A phenylalanine on one helix of our target, a bacterial nucleotidyltransferase, offered a broad aromatic face to a binder. Beside it ran another helix, with hydrophobic side chains between an arginine and a lysine.

The target sequence was: MQTGLKNKIINIFEFTNEVNFNSFSKNRILQFAVIKNFEIIGEAANFLTNEFKEKYDEVNWRDIIGFRHVLVHGYYQINNEIVWKTIESDLLPLKNKVLALISDFE

The starting design, an 81-residue minibinder, was: PKLINLSLFNKQGVSSKEAEQFVKDLSNESGVSEDRIWELIMALAEALGKRSYMAIAKQAIEDPDLFNFIADEFKEIVENQ

Every structure and outcome here was computed, so binding was only ever predicted by a model, never measured.

That phenylalanine was Phe15, and the binder's fourth helix covered it with Ser52, Ala55, Ile56 and Gln59. The fifth helix laid Leu66, Phe69 and Ile70 along the target's Ile29, Phe32 and Ala33, while Asp65 and Glu73 paired with the target's Lys36 and Arg28. Each variant changed the binder and was compared with the reference, the best design up to that point.

We began with p.Leu44Gln/p.Glu73Asp, and computed binding went up. Leu44 had only grazed the target's Ile29, whereas glutamine rested against it and hydrogen-bonded to the target's Asn27. The shorter Asp73 kept the salt bridge to Arg28, and the binder's Glu76 joined in. Either change could have helped, and both were carried into the new reference.

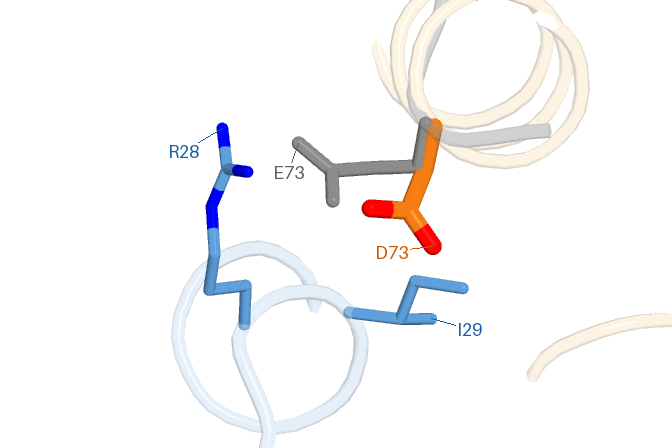
The p.Glu73Asp change beside target Arg28 and Ile29, with the old side chain gray, the new one orange and target residues blue. The close-ups each come from a single predicted structure, whose polar contacts are dashed; the text goes by what most predictions agree on, which may be fewer bonds.

With p.Tyr53Phe/p.Ala55Gly/p.Asp63His/p.Phe69Trp, the predicted effect was strongly negative. The model could not place this variant reliably, so its contacts were unknown. Phe69 had lain against the target's Arg28, Ile29 and Phe32, where tryptophan may have been too large. Glycine at 55 also removed the methyl group that met Phe15, and could have loosened the helix.

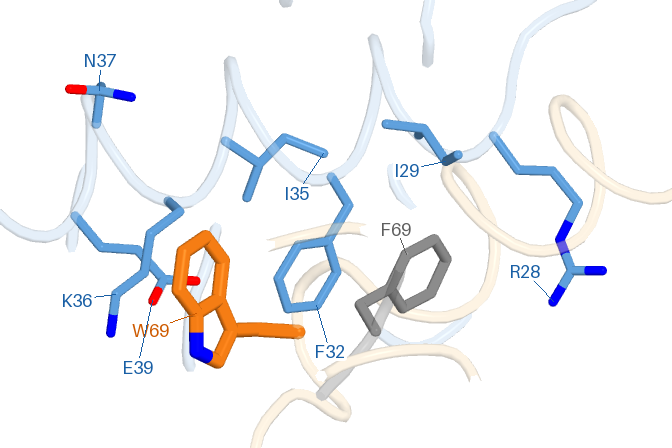
The p.Phe69Trp change, laid onto the earlier design's pose, near target Arg28, Ile29, Phe32 and Lys36.

For p.Gln44Glu/p.Arg51Met/p.Ala55Leu/p.Asp73Glu, computed binding was essentially unchanged. Glu44 and Glu73 preserved their predecessors' contacts, and Leu55 reached the target's Glu14 as well as Phe15. However, Met51 lost a backbone hydrogen bond to the target's Glu18, and the binder's Gln59 let go of Asn11. Gains and losses may have cancelled, and the reference stayed.

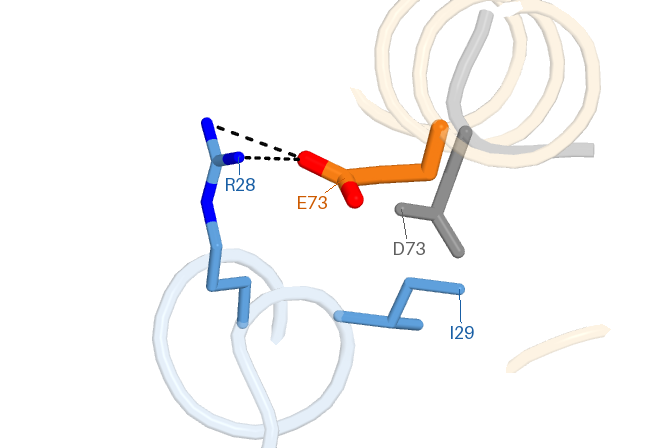
The p.Asp73Glu change beside target Arg28 and Ile29.

The variant p.Leu3Pro/p.Lys11Gln/p.Lys50Pro/p.Arg51Lys was a better predicted binder. Binder positions 3 and 11 made no lasting contact, and proline at 50, like lysine, just brushed the target's Glu18. Lys51 kept the backbone hydrogen bond to Glu18 and now also leaned on it. Elsewhere, the binder's Ser52 gained a bond to the Glu18 backbone and its Phe74 met Ile29, suggesting that the binder had settled more closely. All four changes entered the reference.

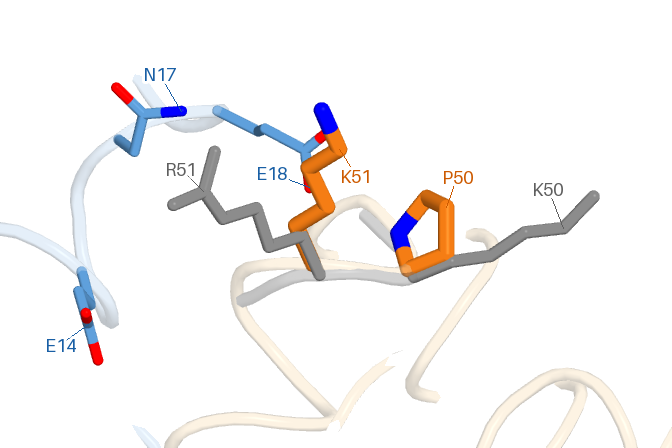
The p.Arg51Lys and p.Lys50Pro changes near target Glu14, Asn17 and Glu18.

Next, p.Ser52Tyr/p.Ala55Leu was predicted to impair binding severely. No dependable pose emerged. Ser52 had been tucked against the target's backbone, hydrogen-bonding at Glu14, Phe15 and Glu18, with seemingly little room for a ring. Since leucine at 55 had been tolerated in another combination, tyrosine was the likelier culprit.

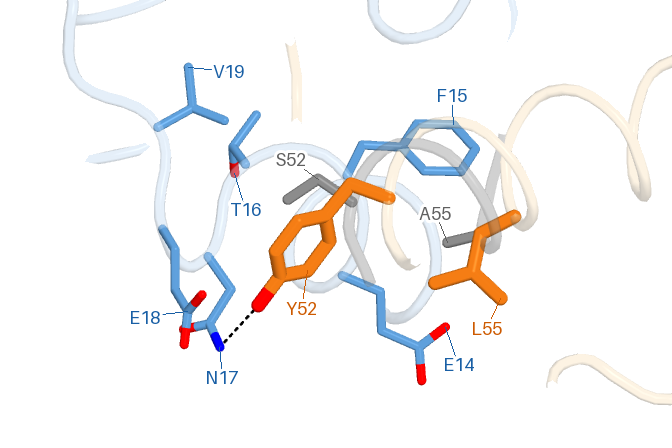
The p.Ser52Tyr and p.Ala55Leu changes beside the target stretch from Glu14 to Val19.

After p.Leu48Met/p.Ile56Leu/p.Leu66Phe/p.Phe74Leu, computed binding went down sharply. The binder's position was uncertain here too. Every replaced residue had touched hydrophobic parts of the target: Leu48 at Val19 and Leu30, Ile56 at Phe15, Leu30 and Ala33, Leu66 at Phe32 and Ala33, and Phe74 at Ile29. The replacements were also hydrophobic, so shape probably mattered, though no single change could be blamed.

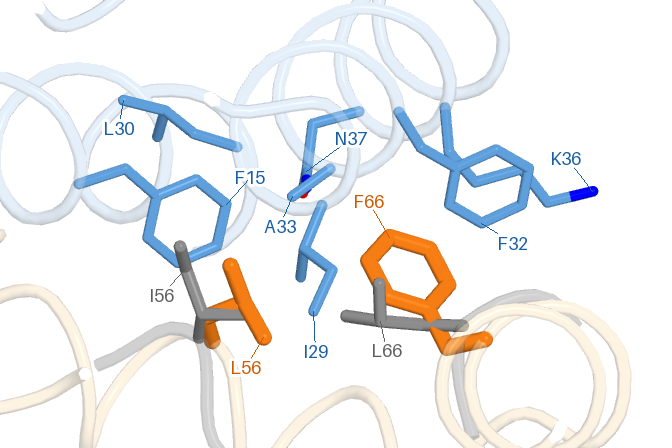
The p.Ile56Leu and p.Leu66Phe changes among target Phe15, Leu30, Phe32 and Ala33.

The combination p.Ser52Leu/p.Ala55Ile/p.Leu66Phe/p.Glu76Tyr was expected to be a much weaker binder. Ile55 extended to the target's Asn11 and Glu14, and Phe66 to Lys36. But Leu52 gave up serine's hydrogen bonds, Tyr76 could not replace the salt bridge to Arg28, and the binder's Lys51 and Gln59 lost their bonds to Glu18 and Asn11. The added bulk may have pushed polar partners apart.

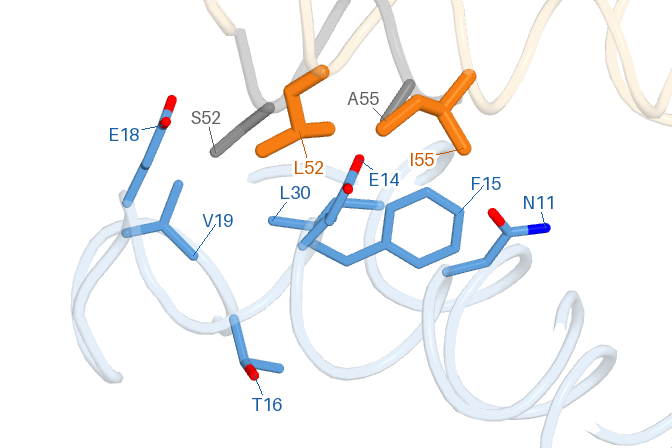
The p.Ser52Leu and p.Ala55Ile changes near target Asn11, Glu14, Phe15 and Glu18.

With p.Leu66Tyr/p.Glu76Gln, we had a far poorer predicted binder. Tyr66 kept leucine's contacts, reached the target's Lys36 and hydrogen-bonded to Asn37. Meanwhile the binder's Gln59 lost its bonds to both Asn37 and Asn11, as though the tyrosine had displaced it. Neutral Gln76 also gave up the salt bridge to Arg28. A new hydrogen bond, then, can come at a neighbour's expense.

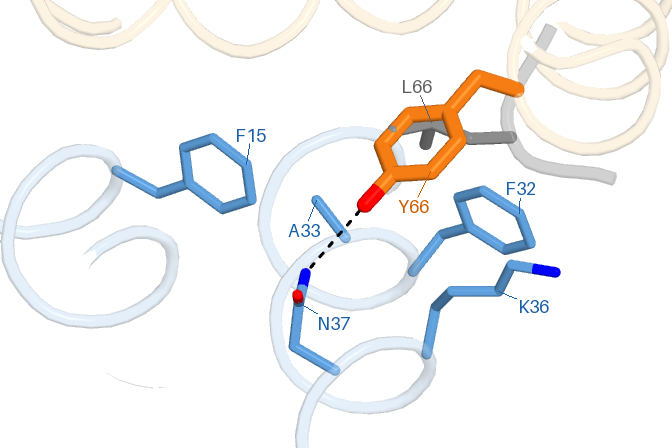
The p.Leu66Tyr change among target Phe32, Ala33, Lys36 and Asn37.

For p.Glu29Arg/p.Pro50Asp/p.Lys51Arg/p.Ser52Gly, the predicted effect was positive. Arg51 traded contact with the target's Glu18 for a salt bridge to Glu14, and the binder's Asp63 gained one to Lys36. The binder's Arg29 and Asp50 had no stable partner on the target. Gly52 shed serine's hydrogen bonds, and Leu48 drew away from Val19 and Asn27, so those contacts appeared dispensable here. Perhaps the smaller residue allowed a shift that favored the charge pairs. This variant, with all its changes, became the reference.

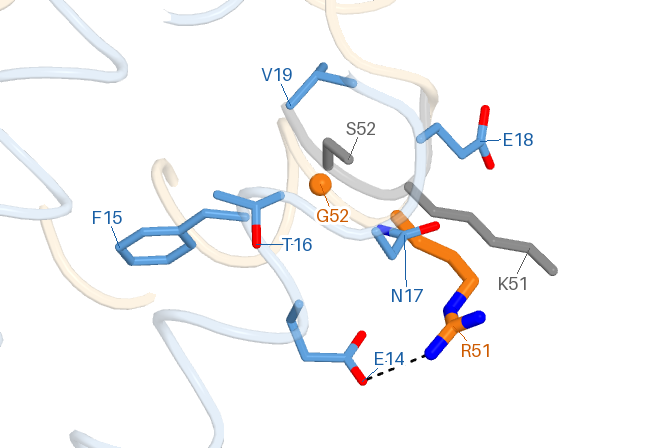
The p.Ser52Gly and p.Lys51Arg changes near target Glu14, Phe15, Asn17 and Glu18.

Computed binding went down steeply with p.Gln44Asn/p.Ala47Ser/p.Arg51Ile/p.Asp73Glu. Uncharged Ile51 could not form the salt bridge to the target's Glu14. The shorter Asn44 still bonded to Asn27 but no longer reached Ile29, and Ser47 lost a faint touch on Val19. Glu73 retained its pairing with Arg28, which made the losses at 51 and 44 the more plausible causes.

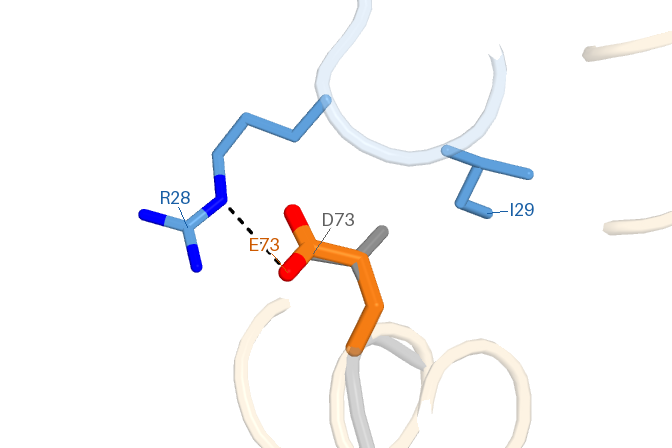
The p.Asp73Glu change next to target Arg28 and Ile29.

The pair p.Asp63Ser/p.Glu76Gln was predicted to impair binding. Ser63 lost the salt bridge to the target's Lys36, and Gln76 held Arg28 through just a hydrogen bond. Both changes removed a negative charge opposite a positive one, which suggested that these outer charge pairs contributed, although their shares could not be separated.

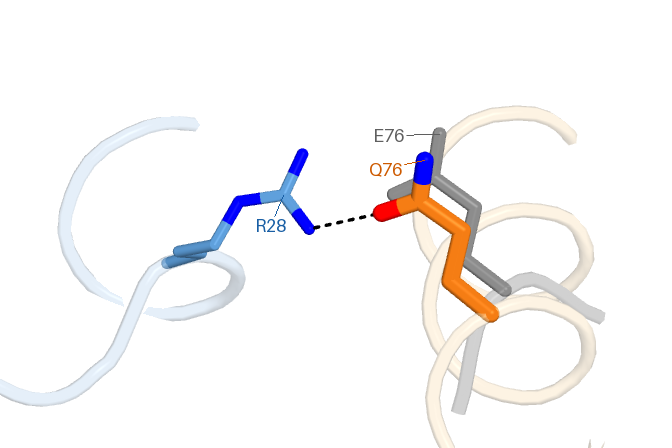
The p.Glu76Gln change beside target Arg28.

Then came p.Ile56Tyr/p.Asp73Phe, a much poorer predicted binder. The model found no convincing arrangement for it. Ile56 had nestled among the target's Phe15, Leu30 and Ala33, a space probably too tight for tyrosine, and phenylalanine at 73 removed a charged partner of Arg28.

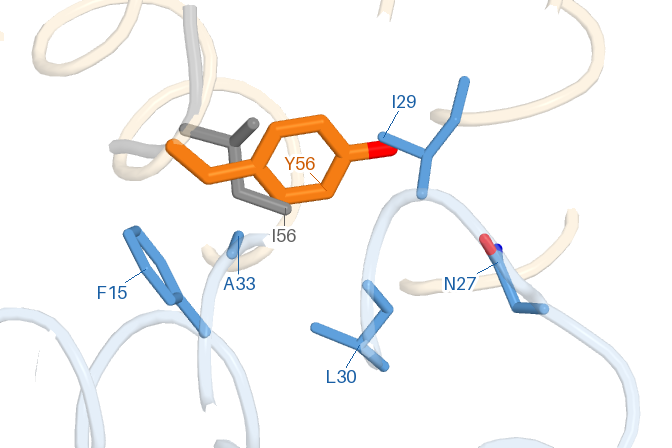
The p.Ile56Tyr change among target Phe15, Ile29, Leu30 and Ala33.

With p.Leu48Ala/p.Ala55Ile/p.Phe69Asn/p.Ile70Leu, computed binding dropped a long way. Without a trustworthy pose, only the old contacts offered clues. Alanine at 48 and asparagine at 69 would have withdrawn hydrophobic surface from the target's Leu30, Ile29 and Phe32, while the other changes reshaped the side chains facing Phe15 and Ile29.

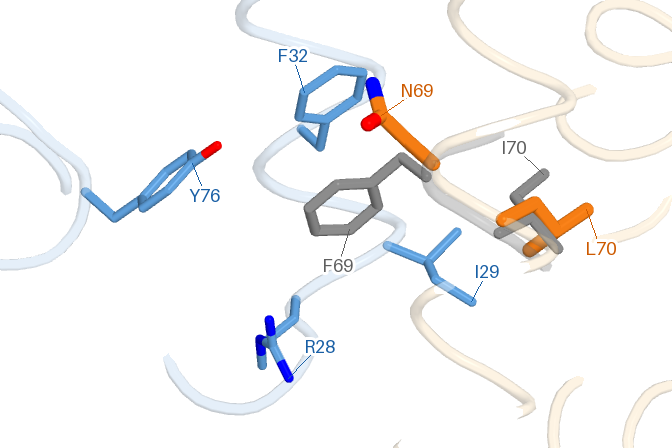
The p.Phe69Asn and p.Ile70Leu changes, laid onto the earlier design's pose, near target Arg28, Ile29 and Phe32.

We saw a negative predicted effect from p.Leu48Glu/p.Ala57Ile/p.Asp72Asn/p.Asp73Glu. Glu48 left the target's Leu30 and hydrogen-bonded to Asn27, while the binder's Gln44 lost both Asn27 and Ile29, and Arg51 lost its bridge to Glu14. Positions 57 and 72 stayed clear of the target and Glu73 still paired with Arg28, so suspicion fell mainly on position 48.

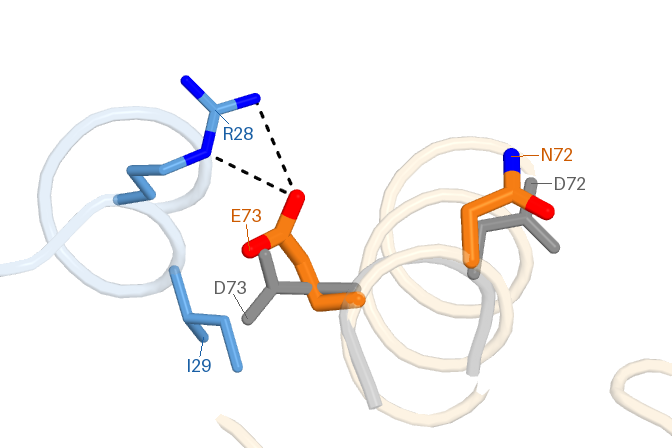
The p.Asp73Glu and p.Asp72Asn changes near target Arg28 and Ile29.

The variant p.Gly52Arg/p.Gln59His/p.Leu66Arg/p.Phe69Asp was expected to be a far weaker binder. It could not be positioned with any certainty. It put charges where Leu66 and Phe69 had covered the target's Phe32, added a long side chain at the cramped position 52, and replaced the glutamine linking Asn11 and Asn37. Any of these could have done the damage.

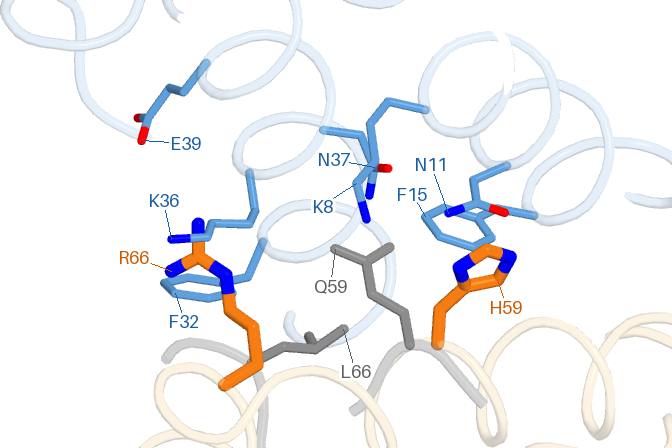
The p.Gln59His and p.Leu66Arg changes, laid onto the earlier design's pose, near target Asn11, Phe32, Lys36 and Asn37.

With p.Leu48Gln/p.Gly52Ser/p.Gln59Phe/p.Pro64Asp, computed binding went down. Phe59 exchanged hydrogen bonds to the target's Asn11 and Asn37 for contact with Phe15, Lys36 and Asn37. Ser52 bonded to the Phe15 backbone, and position 64 remained out of contact. Like glutamate before it, Gln48 turned from Leu30 to Asn27, and again Gln44 and Arg51 lost their partners. The repetition suggested that a polar residue at 48 competed with Gln44.

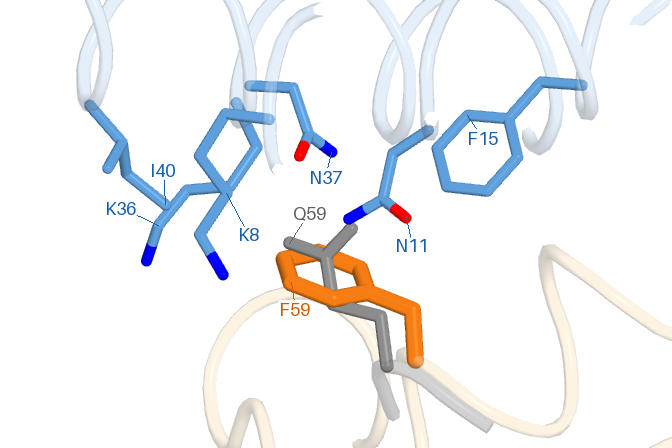
The p.Gln59Phe change among target Asn11, Phe15, Lys36 and Asn37.

The best design overall was therefore the reference established by p.Glu29Arg/p.Pro50Asp/p.Lys51Arg/p.Ser52Gly. It also carried p.Leu3Pro/p.Lys11Gln/p.Leu44Gln/p.Glu73Asp from earlier rounds, and its Arg51 restored the starting residue. It was a far better predicted binder than the starting design, with a confidently modelled interface.

Its sequence was: PKPINLSLFNQQGVSSKEAEQFVKDLSNRSGVSEDRIWELIMAQAEALGDRGYMAIAKQAIEDPDLFNFIADDFKEIVENQ

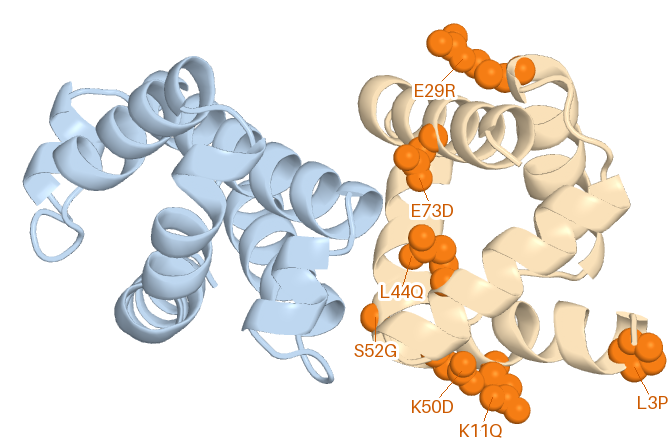
The whole final complex, with the target pale blue, the binder pale orange and side chains that differ from the start as orange spheres.

So what did this target want? Changes always came in groups, which left the role of each an inference, but the predictions favored a closely fitted hydrophobic centre. The binder's Ala55 and Ile56 covered the target's Phe15, Leu48 met Leu30, Leu66 lay on Phe32 and Ala33, and Phe69, Ile70 and Phe74 gathered around Ile29. Position 52 seemed to need glycine or serine.

Around that centre, the predictions favored matched polar partners: glutamine at binder position 44 for the target's Asn27, glutamine at 59 for Asn11 and Asn37, and arginine at 51 for Glu14. Acidic residues at 63 and 65 suited the target's Lys36, and those at 73 and 76 suited Arg28.

The things to avoid, by these predictions, were bulk at 52, aromatic rings at 56 or 66, polar residues at 48 or 69, and the loss of the acids facing Arg28 and Lys36.